Engineer: The target is isoform 2 of ERI1 exoribonuclease 3.

Target sequence: MFVMLQVPWLQSCANLVQIGAPLPLLGCLGQYFEVLGSMEVLAGQYGMEIIEFPILKLNGRTMEIESTFHMYVQPVVHPQLTPFCTELTGIIQAMVDGQPSLQQVLERVDEWMAKEGLLDPNVKSIFVTCGDWDLKVMLPGQCQYLGLPVADYFKQWINLKKAYSFAMGCWPKNGLLDMNKGLSLQHIGRPHSGIDDCKNIANIMKTLAYRGFIFKQTSKPF

Starting minibinder sequence: GKIDIKQQVQELLRDVADDIDMEMVDEILDIAKKRGLLNDESAAAVRKTMEIAVGPIPPGDTKDRGKEAIRLLKEGKSPEEAIEILYQ

This is the structural model for those sequences.
């Protein structure tokens, strides 16, 4: 927003910085993204429990979805969903009854990551979330309660809200809704649906990448 | 039920976690306890979760979702009503 940026279409500071520098056009070439939708949760007596685990494999060069992992999770500490949980998420009891436990779902995530080539040390990949909660609070907290390890690939991520804020110059207070509005994108599906959240995250990432934005880790190591 | 109300308080705190500090968390939990929405045990459990969640407040923005959450609870809104208003 300086004198040299008087043309309105050039006032996206993040895009202008990327255009004005001698950079590769897409800094994500050869990288993959694990787009993690909201891991929908049930708050129980002993803490929160994950009931949906949705992941998209996104190719950083093409910005196209190459594979999907999507499972509902049987809560084990508090097996009955609350009415509030169902109203918020749209997840009803029949969707989680008989599904694998979190431990079993995490084993299947690891198998899927391996099958998709994301565990290869020569392949760069990183998780992308909308917010820090799912990987900073929710997954580590439930794993600690259950005596489960947190896989190393869950310990670093890109918070899309932070990436969007850097690219667009404003904080997206209502998360995906504000990010879609700011990019003139139509919101896909139901808010608080984990798989729909994944689709919206991927669209936002694609739009920002086509504007020249380079995605970088935002989480601190833990 | 009590579990349902605890979940509503936790979801409200999740919705504003990016722009609150632990003093604001403690204020929300104190209001919730005084209104009988949480007991001491439930509030302590929620507080432990928030100690992990709270980080640096994002820069910029003149609106504070954490302050709005506190205002709504002081007005007597339920945590569910506060969530709905914050999403508008």
């Amino acid at each position: 927003m300086f004198v040299m940026l008087q043309v309105p279409w050039l006032q996206s500071c993040a895009n202008l910085v990327q255009i004005g520098a001698p950079l590769p056009l897409l800094g994500c070439l050869g990288q993959y993204f694990e787009v993690l939708g909201s891991m929908e949760v049930l708050a129980g007596q002993y803490g929160m429990e994950i009931i949906e685990f949705p992941i998209l494999k996104l190719n950083g060069r093409t910005m196209e979805i190459e594979s999907t992992f999507h499972m509902y999770v049987q809560p084990v500490v508090h097996p009955q969903l609350t009415p509030f949980c169902t109203e918020l998420t749209g997840i009803i009891q029949a969707m989680v009854d008989g599904q694998p436990s979190l431990q079993q779902v995490l084993e299947r995530v690891d198998e899927w990551m391996a099958k998709e080539g994301l565990l290869d040390p020569n392949v760069k990949s990183i998780f992308v979330t909308c917010g820090d909660w799912d990987l900073k609070v929710m997954l580590p907290g439930q794993c600690q309660y259950l005596g489960l390890p947190v896989a190393d690939y869950f310990k670093q991520w890109i918070n899309l809200k932070k990436a969007y804020s850097f690219a667009m110059g404003c904080w997206p207070k209502n998360g995906l809704l504000d990010m879609n509005k700011g990019l003139s994108l139509q919101h896909i599906g139901r808010p608080h649906s984990g798989i729909d959240d994944c689709k919206n995250i991927a669209n936002i990432m694609k739009t920002l990448a086509y504007r020249g934005f380079i995605f970088k880790q935002t989480s601190k190591p833990f | 039920g009590k579990i349902d109300i605890k979940q509503q308080v936790q979801e409200l705190l999740r919705d504003v976690a990016d722009d609150i500090d632990m003093e604001m968390v403690d204020e929300i939990l104190d209001i919730a306890k005084k209104r009988g929405l949480l007991n001491d045990e439930s509030a302590a459990a929620v507080r432990k979760t928030m100690e992990i969640a709270v980080g640096p407040i994002p820069p910029g923005d003149t609106k504070d979702r954490g302050k709005e959450a506190i205002r709504l609870l002081k007005e007597g809104k339920s945590p569910e009503e506060a969530i709905e208003i914050l999403y508008q």

Analyst: Every structure and outcome here is a computational prediction, with no experimental confirmation.

Engineer: Which direction does predicted binding move with Lys63Asp in the binder?

Analyst: Sharply downward. Lys63, in helix 4, has no steady contact with the target, yet with aspartate the binder cannot be placed with confidence. The contacts don't explain this, though reversing the charge may disturb the binder itself. The starting design remains the current lead.

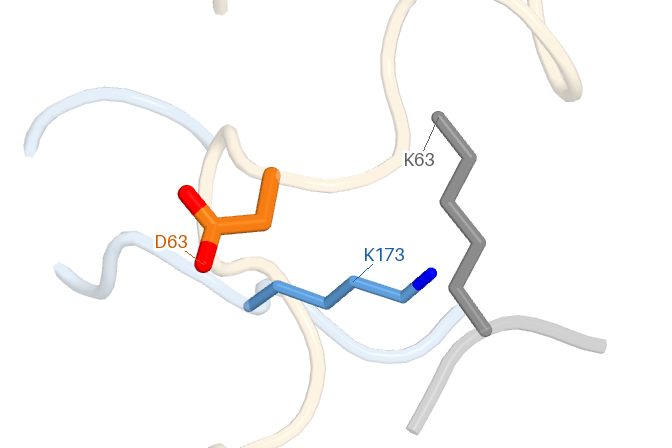
Lys63Asp overlaid on the earlier pose near target Lys173, with the old side chain gray, the new one orange and the target residue blue. The close-ups each come from a single predicted structure, whose polar contacts are dashed; the discussion ignores those that don't recur across predictions.

Engineer: What is your verdict on Thr49Leu: a help, a hindrance, or neither?

Analyst: A predicted hindrance. Thr49, in helix 3, rests against target Trp133, and leucine leaves the binding arrangement uncertain. The larger side chain may not fit beside that ring.

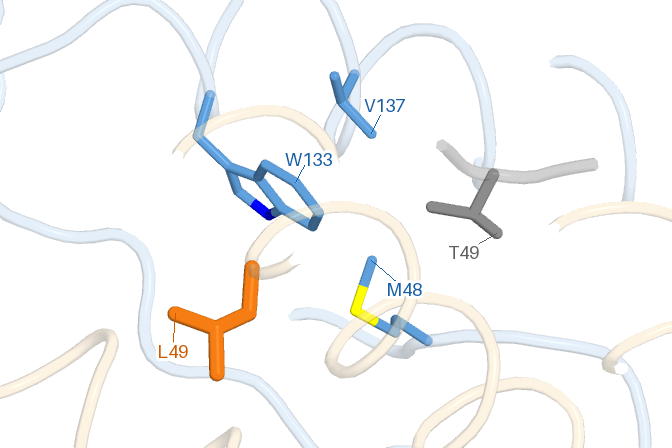
Thr49Leu overlaid on the earlier pose, with target Met48, Trp133 and Val137.

Engineer: Does Lys6Val leave affinity intact?

Analyst: No, predicted affinity increases greatly. This helix 1 position loses its hydrogen bond to the backbone of target Gly44, and valine makes no steady contact in return. However, binder Gln7 trades target Cys85 for Leu42, while binder Ser42 and Ala45 meet target Tyr46. Removing the long, charged side chain may let nearby surfaces settle together. This variant becomes the current lead.

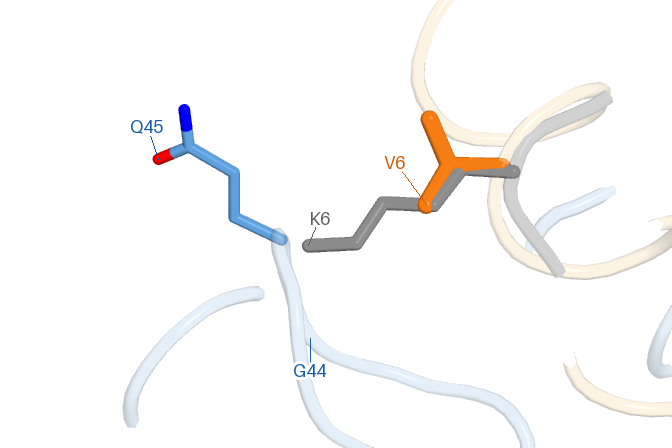
Lys6Val, with target Gly44 and Gln45.

Engineer: Which way does binding move with Met50Leu?

Analyst: Far downward, in the prediction. Met50, in helix 3, lies against target Trp133, and the leucine variant finds no reliable placement. Both residues are hydrophobic, so methionine's flexible, unbranched shape is probably what suits the ring.

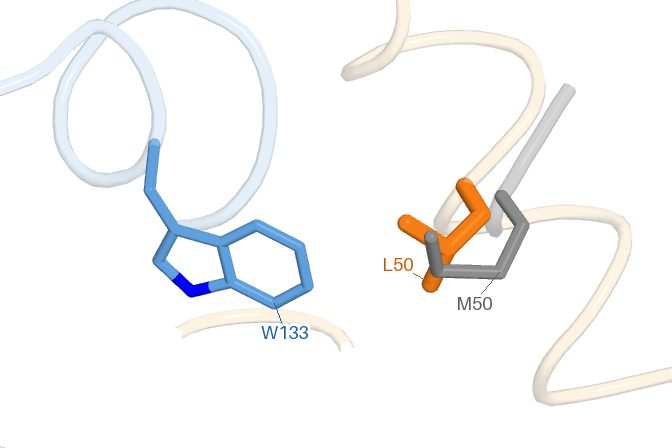
Met50Leu, with target Trp133.

Engineer: Is Gly55Trp a help, a hindrance, or neither?

Analyst: A large hindrance to predicted binding. The loop glycine has no consistent target contact, whereas tryptophan presses against target Asp132 and Lys136. Added contact need not be favorable: the ring may crowd those charged groups, or the loop may need glycine's backbone freedom.

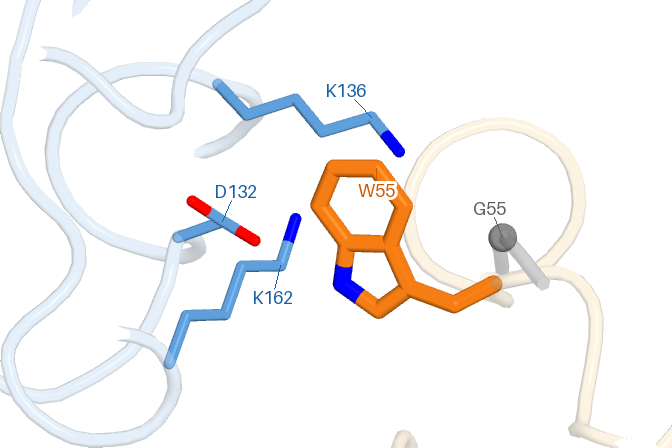
Gly55Trp, with target Asp132, Lys136 and Lys162.

Engineer: Is affinity unchanged by Asp61Ala?

Analyst: No, it is predicted to rise. The loop aspartate only grazes target Trp171, while alanine packs against it. The backbone of binder Ala53 also gains a hydrogen bond to target Lys136, although binder Asp18 now approaches the like charge of target Asp132. A small nonpolar group plausibly suits the tryptophan better than a carboxylate does. Ala61 joins Val6 in the current lead.

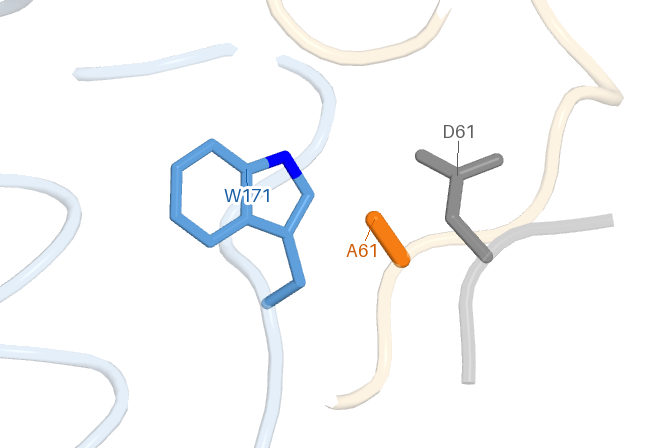
Asp61Ala, with target Trp171.

Engineer: Where does binding go with Glu80Tyr?

Analyst: Nowhere much; the prediction stays about flat. Glu80, in helix 5, touches target Phe84 and sits near negatively charged target Glu87. Tyrosine contacts both without the charge conflict, and binder Tyr87 reaches target Pro191. That repulsion apparently costs little, and the current lead keeps Glu80.

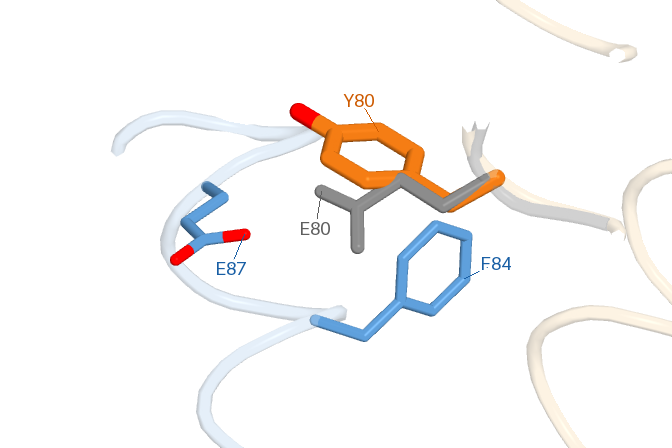
Glu80Tyr, with target Phe84 and Glu87.

Engineer: What is your verdict on Asp4Phe together with Val6Asn?

Analyst: A major predicted hindrance. In helix 1, Asp4 contacts target Thr82 and hydrogen-bonds to the backbone of target Phe84. Phenylalanine lies against target Thr82 and Pro83 but cannot make that bond. Asn6 only brushes target Gly44 and Gln45, and binder Arg65 loses its hydrogen bond to the backbone of target Lys173. Either substitution, or both, could be responsible.

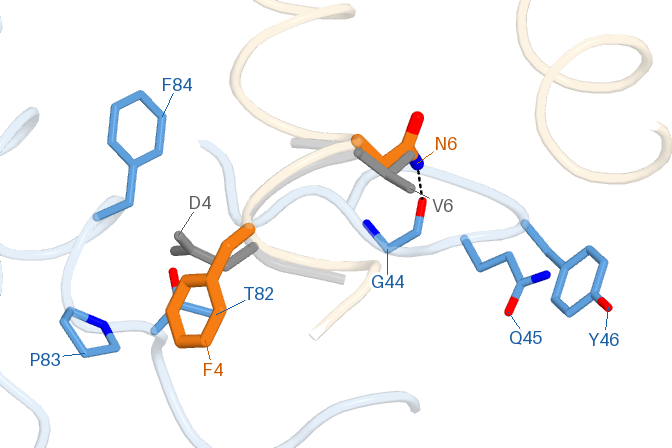
Asp4Phe and Val6Asn, with target Gly44, Gln45, Thr82, Pro83 and Phe84.

Engineer: Does Ile52Ser leave affinity intact?

Analyst: No, predicted affinity drops. Ile52, in helix 3, packs against target Lys136 and hydrogen-bonds to it through the backbone. Serine hardly reaches target Lys136 or Val137, and a new backbone hydrogen bond from binder Pro59 to target Ser165 does not compensate. Isoleucine's bulk probably holds this segment against the lysine's hydrocarbon stem.

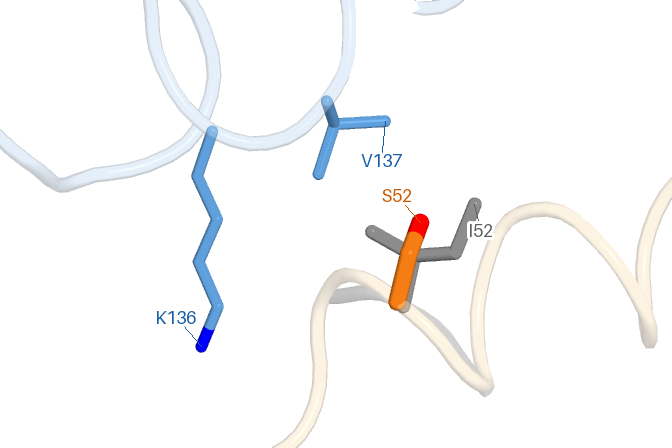
Ile52Ser, with target Lys136 and Val137.

Engineer: Which direction does binding take with Arg14Tyr plus Arg65Asp?

Analyst: Steeply downward, as modelled. Arg14, in helix 1, lies on target Trp133 and forms a salt bridge with target Asp134. Arg65, in helix 4, packs against target Lys173 and hydrogen-bonds to its backbone and to target Asn174. With both arginines replaced, no dependable complex emerges, and their contributions cannot be separated here.

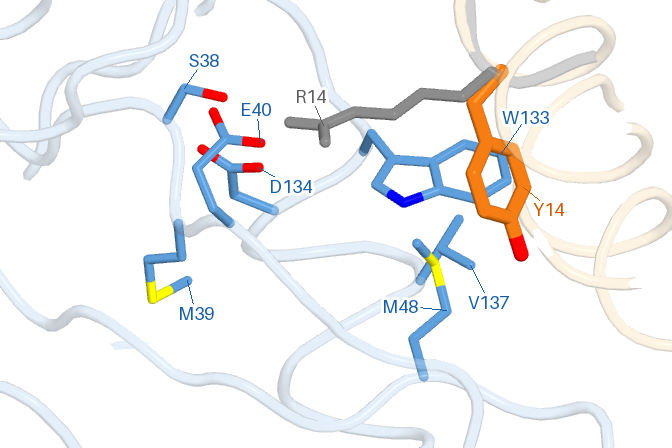
Arg14Tyr overlaid on the earlier pose, with target residues including Glu40, Trp133 and Asp134.

Engineer: Does Ala45Arg help, hinder, or do neither?

Analyst: It hinders predicted binding. Ala45, in helix 3, has no steady target contact in the current lead. Arginine merely skims target Tyr46, while binder Tyr87 picks up target Pro191. These contacts offer no clear reason for the decline.

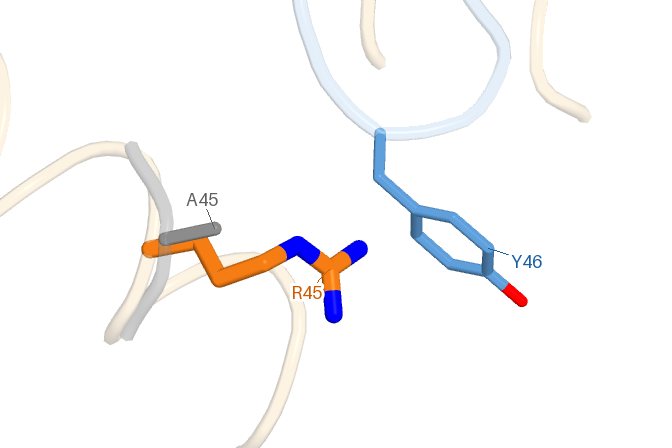
Ala45Arg, with target Tyr46.

Engineer: Is affinity preserved with Pro58Ser?

Analyst: No, it is expected to fall. Both residues contact target Trp171 from this loop position, so no partner is lost. Proline's rigid ring may hold the loop in a useful shape.

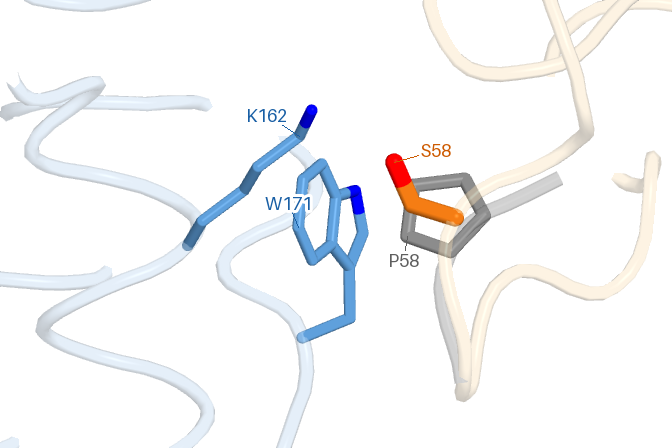
Pro58Ser, with target Lys162 and Trp171.

Engineer: Which way does binding move with Glu11Ile and Asp19His?

Analyst: Upward, by prediction. In helix 1, Ile11 keeps glutamate's contacts with target Phe84 and Leu88 and adds target Met48, a sensible match for that hydrophobic patch. In the loop, His19 hydrogen-bonds to target Trp171, where aspartate has no steady partner.

Elsewhere, binder Tyr87 meets target Asn174 and binder Asp18 leaves target Asp132, while binder Arg14 loses its salt bridge to target Asp134 and binder Ala17 comes off target Trp133. Neither substitution can be credited alone, and both enter the current lead.

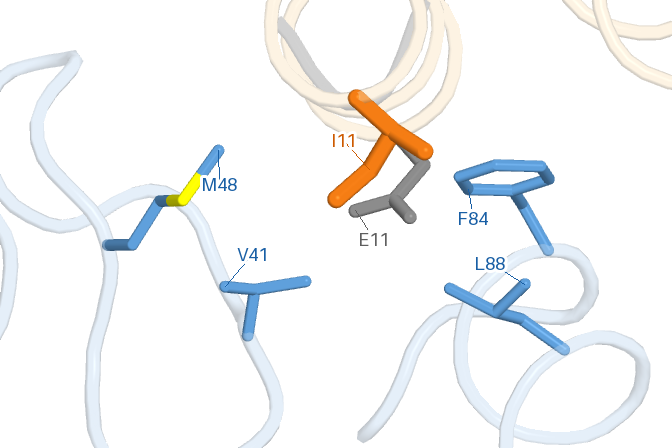
Glu11Ile, with target Val41, Met48, Phe84 and Leu88.

Engineer: What is your verdict on Pro58Phe with Arg65Asp?

Analyst: A predicted hindrance. Phe58 retains target Trp171 and adds target Lys162. Asp65 forms a salt bridge with target Lys173 but gives up arginine's hydrogen bond to target Asn174. Despite some new packing elsewhere, binder Ile52 loses target Lys136, binder Ile11 loses target Met48, and binder Asp18 again nears target Asp132. The pair may shift how the binder sits, though neither substitution is isolated.

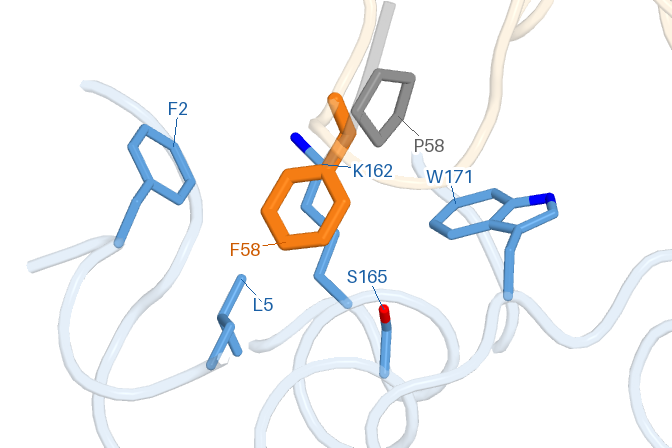
Pro58Phe, with target residues including Lys162, Ser165 and Trp171.

Engineer: Does Arg14Trp leave affinity intact?

Analyst: No, computed affinity drops sharply. In the current lead, Arg14 rests on target Trp133 and pairs with target Glu40. With tryptophan, the binder's placement becomes uncertain. Arginine can supply both packing and positive charge beside acidic residues, which an aromatic ring cannot. That reading also fits the variant containing Tyr14.

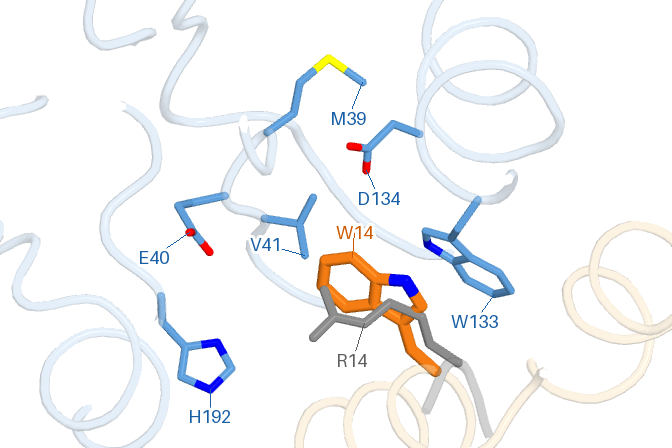
Arg14Trp, with target residues including Glu40, Trp133 and Asp134.

Engineer: Where does binding go with Gln7Leu and Gly60Ile?

Analyst: It stays roughly level in the prediction. In helix 1, Leu7 keeps target Phe84 but exchanges target Leu42 and Thr82, including a hydrogen bond to the latter, for target Met48 and Cys85. In the loop, Gly60 just grazes target Trp171, while isoleucine lies along target Gly169, Cys170 and Trp171. Binder Asp4 gains a hydrogen bond to target Thr82, and binder His19 loses its bond to target Trp171. Gains and losses may cancel, and the current lead stands.

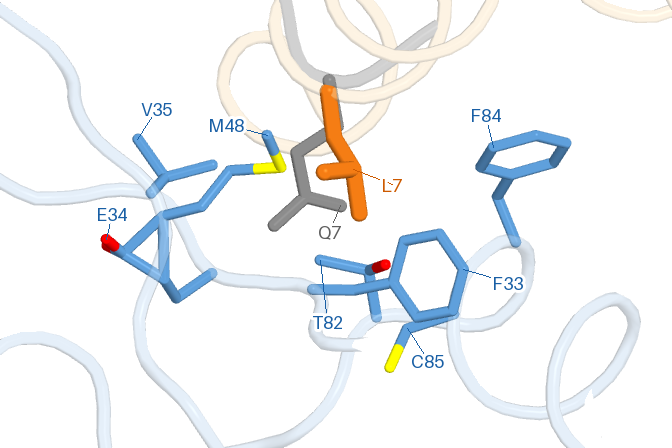
Gln7Leu, with target residues including Met48, Thr82, Phe84 and Cys85.

Engineer: Which design ranks best overall?

Analyst: The one carrying Lys6Val, Glu11Ile, Asp19His and Asp61Ala. It is predicted to bind far better than the start, with a confidently modelled interface.

Its sequence: GKIDIVQQVQILLRDVADHIDMEMVDEILDIAKKRGLLNDESAAAVRKTMEIAVGPIPPGATKDRGKEAIRLLKEGKSPEEAIEILYQ

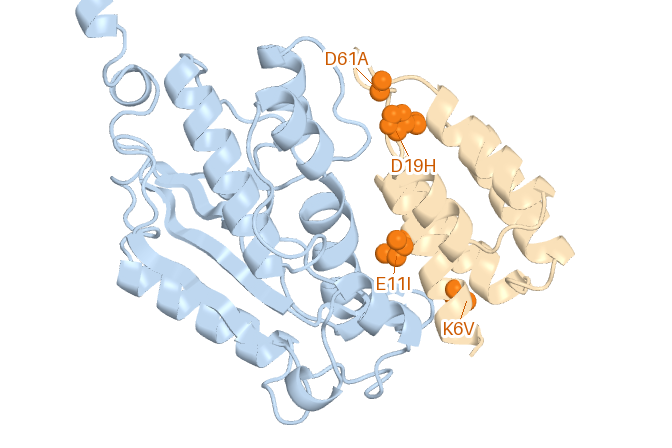
The final complex, with the target pale blue, the binder pale orange and the side chains that differ from the start as orange spheres.

Engineer: What does this target want from a binder?

Analyst: The predictions favor well-fitted packing around target Phe84, Trp133 and Trp171, supported by polar contacts. Near Phe84, binder Asp4, Gln7 and Ile11 carry much of the contact, although the evidence for changing each comes from paired substitutions. On the same helix, compact valine is preferred to lysine at position 6, and it touches target Tyr46 in the final model.

Target Trp133 appears to want small Thr49, flexible Met50 and positively charged Arg14 from the binder, with hydrophobic Ile52 against nearby target Lys136. At target Trp171, the favored binder residues are rigid Pro58 and small, nonpolar Ala61, with His19 offering a hydrogen bond. Binder Asp18 pairs with target Lys161, and binder Arg65 hydrogen-bonds to target Asn174.

In the binder, the predictions argue against aromatics at 14, leucine at 49 or 50, serine at 52 or 58, arginine at 45, tryptophan at 55 and aspartate at 63. They favor preserving side-chain fit and loop shape over adding bulk simply to touch more of the target.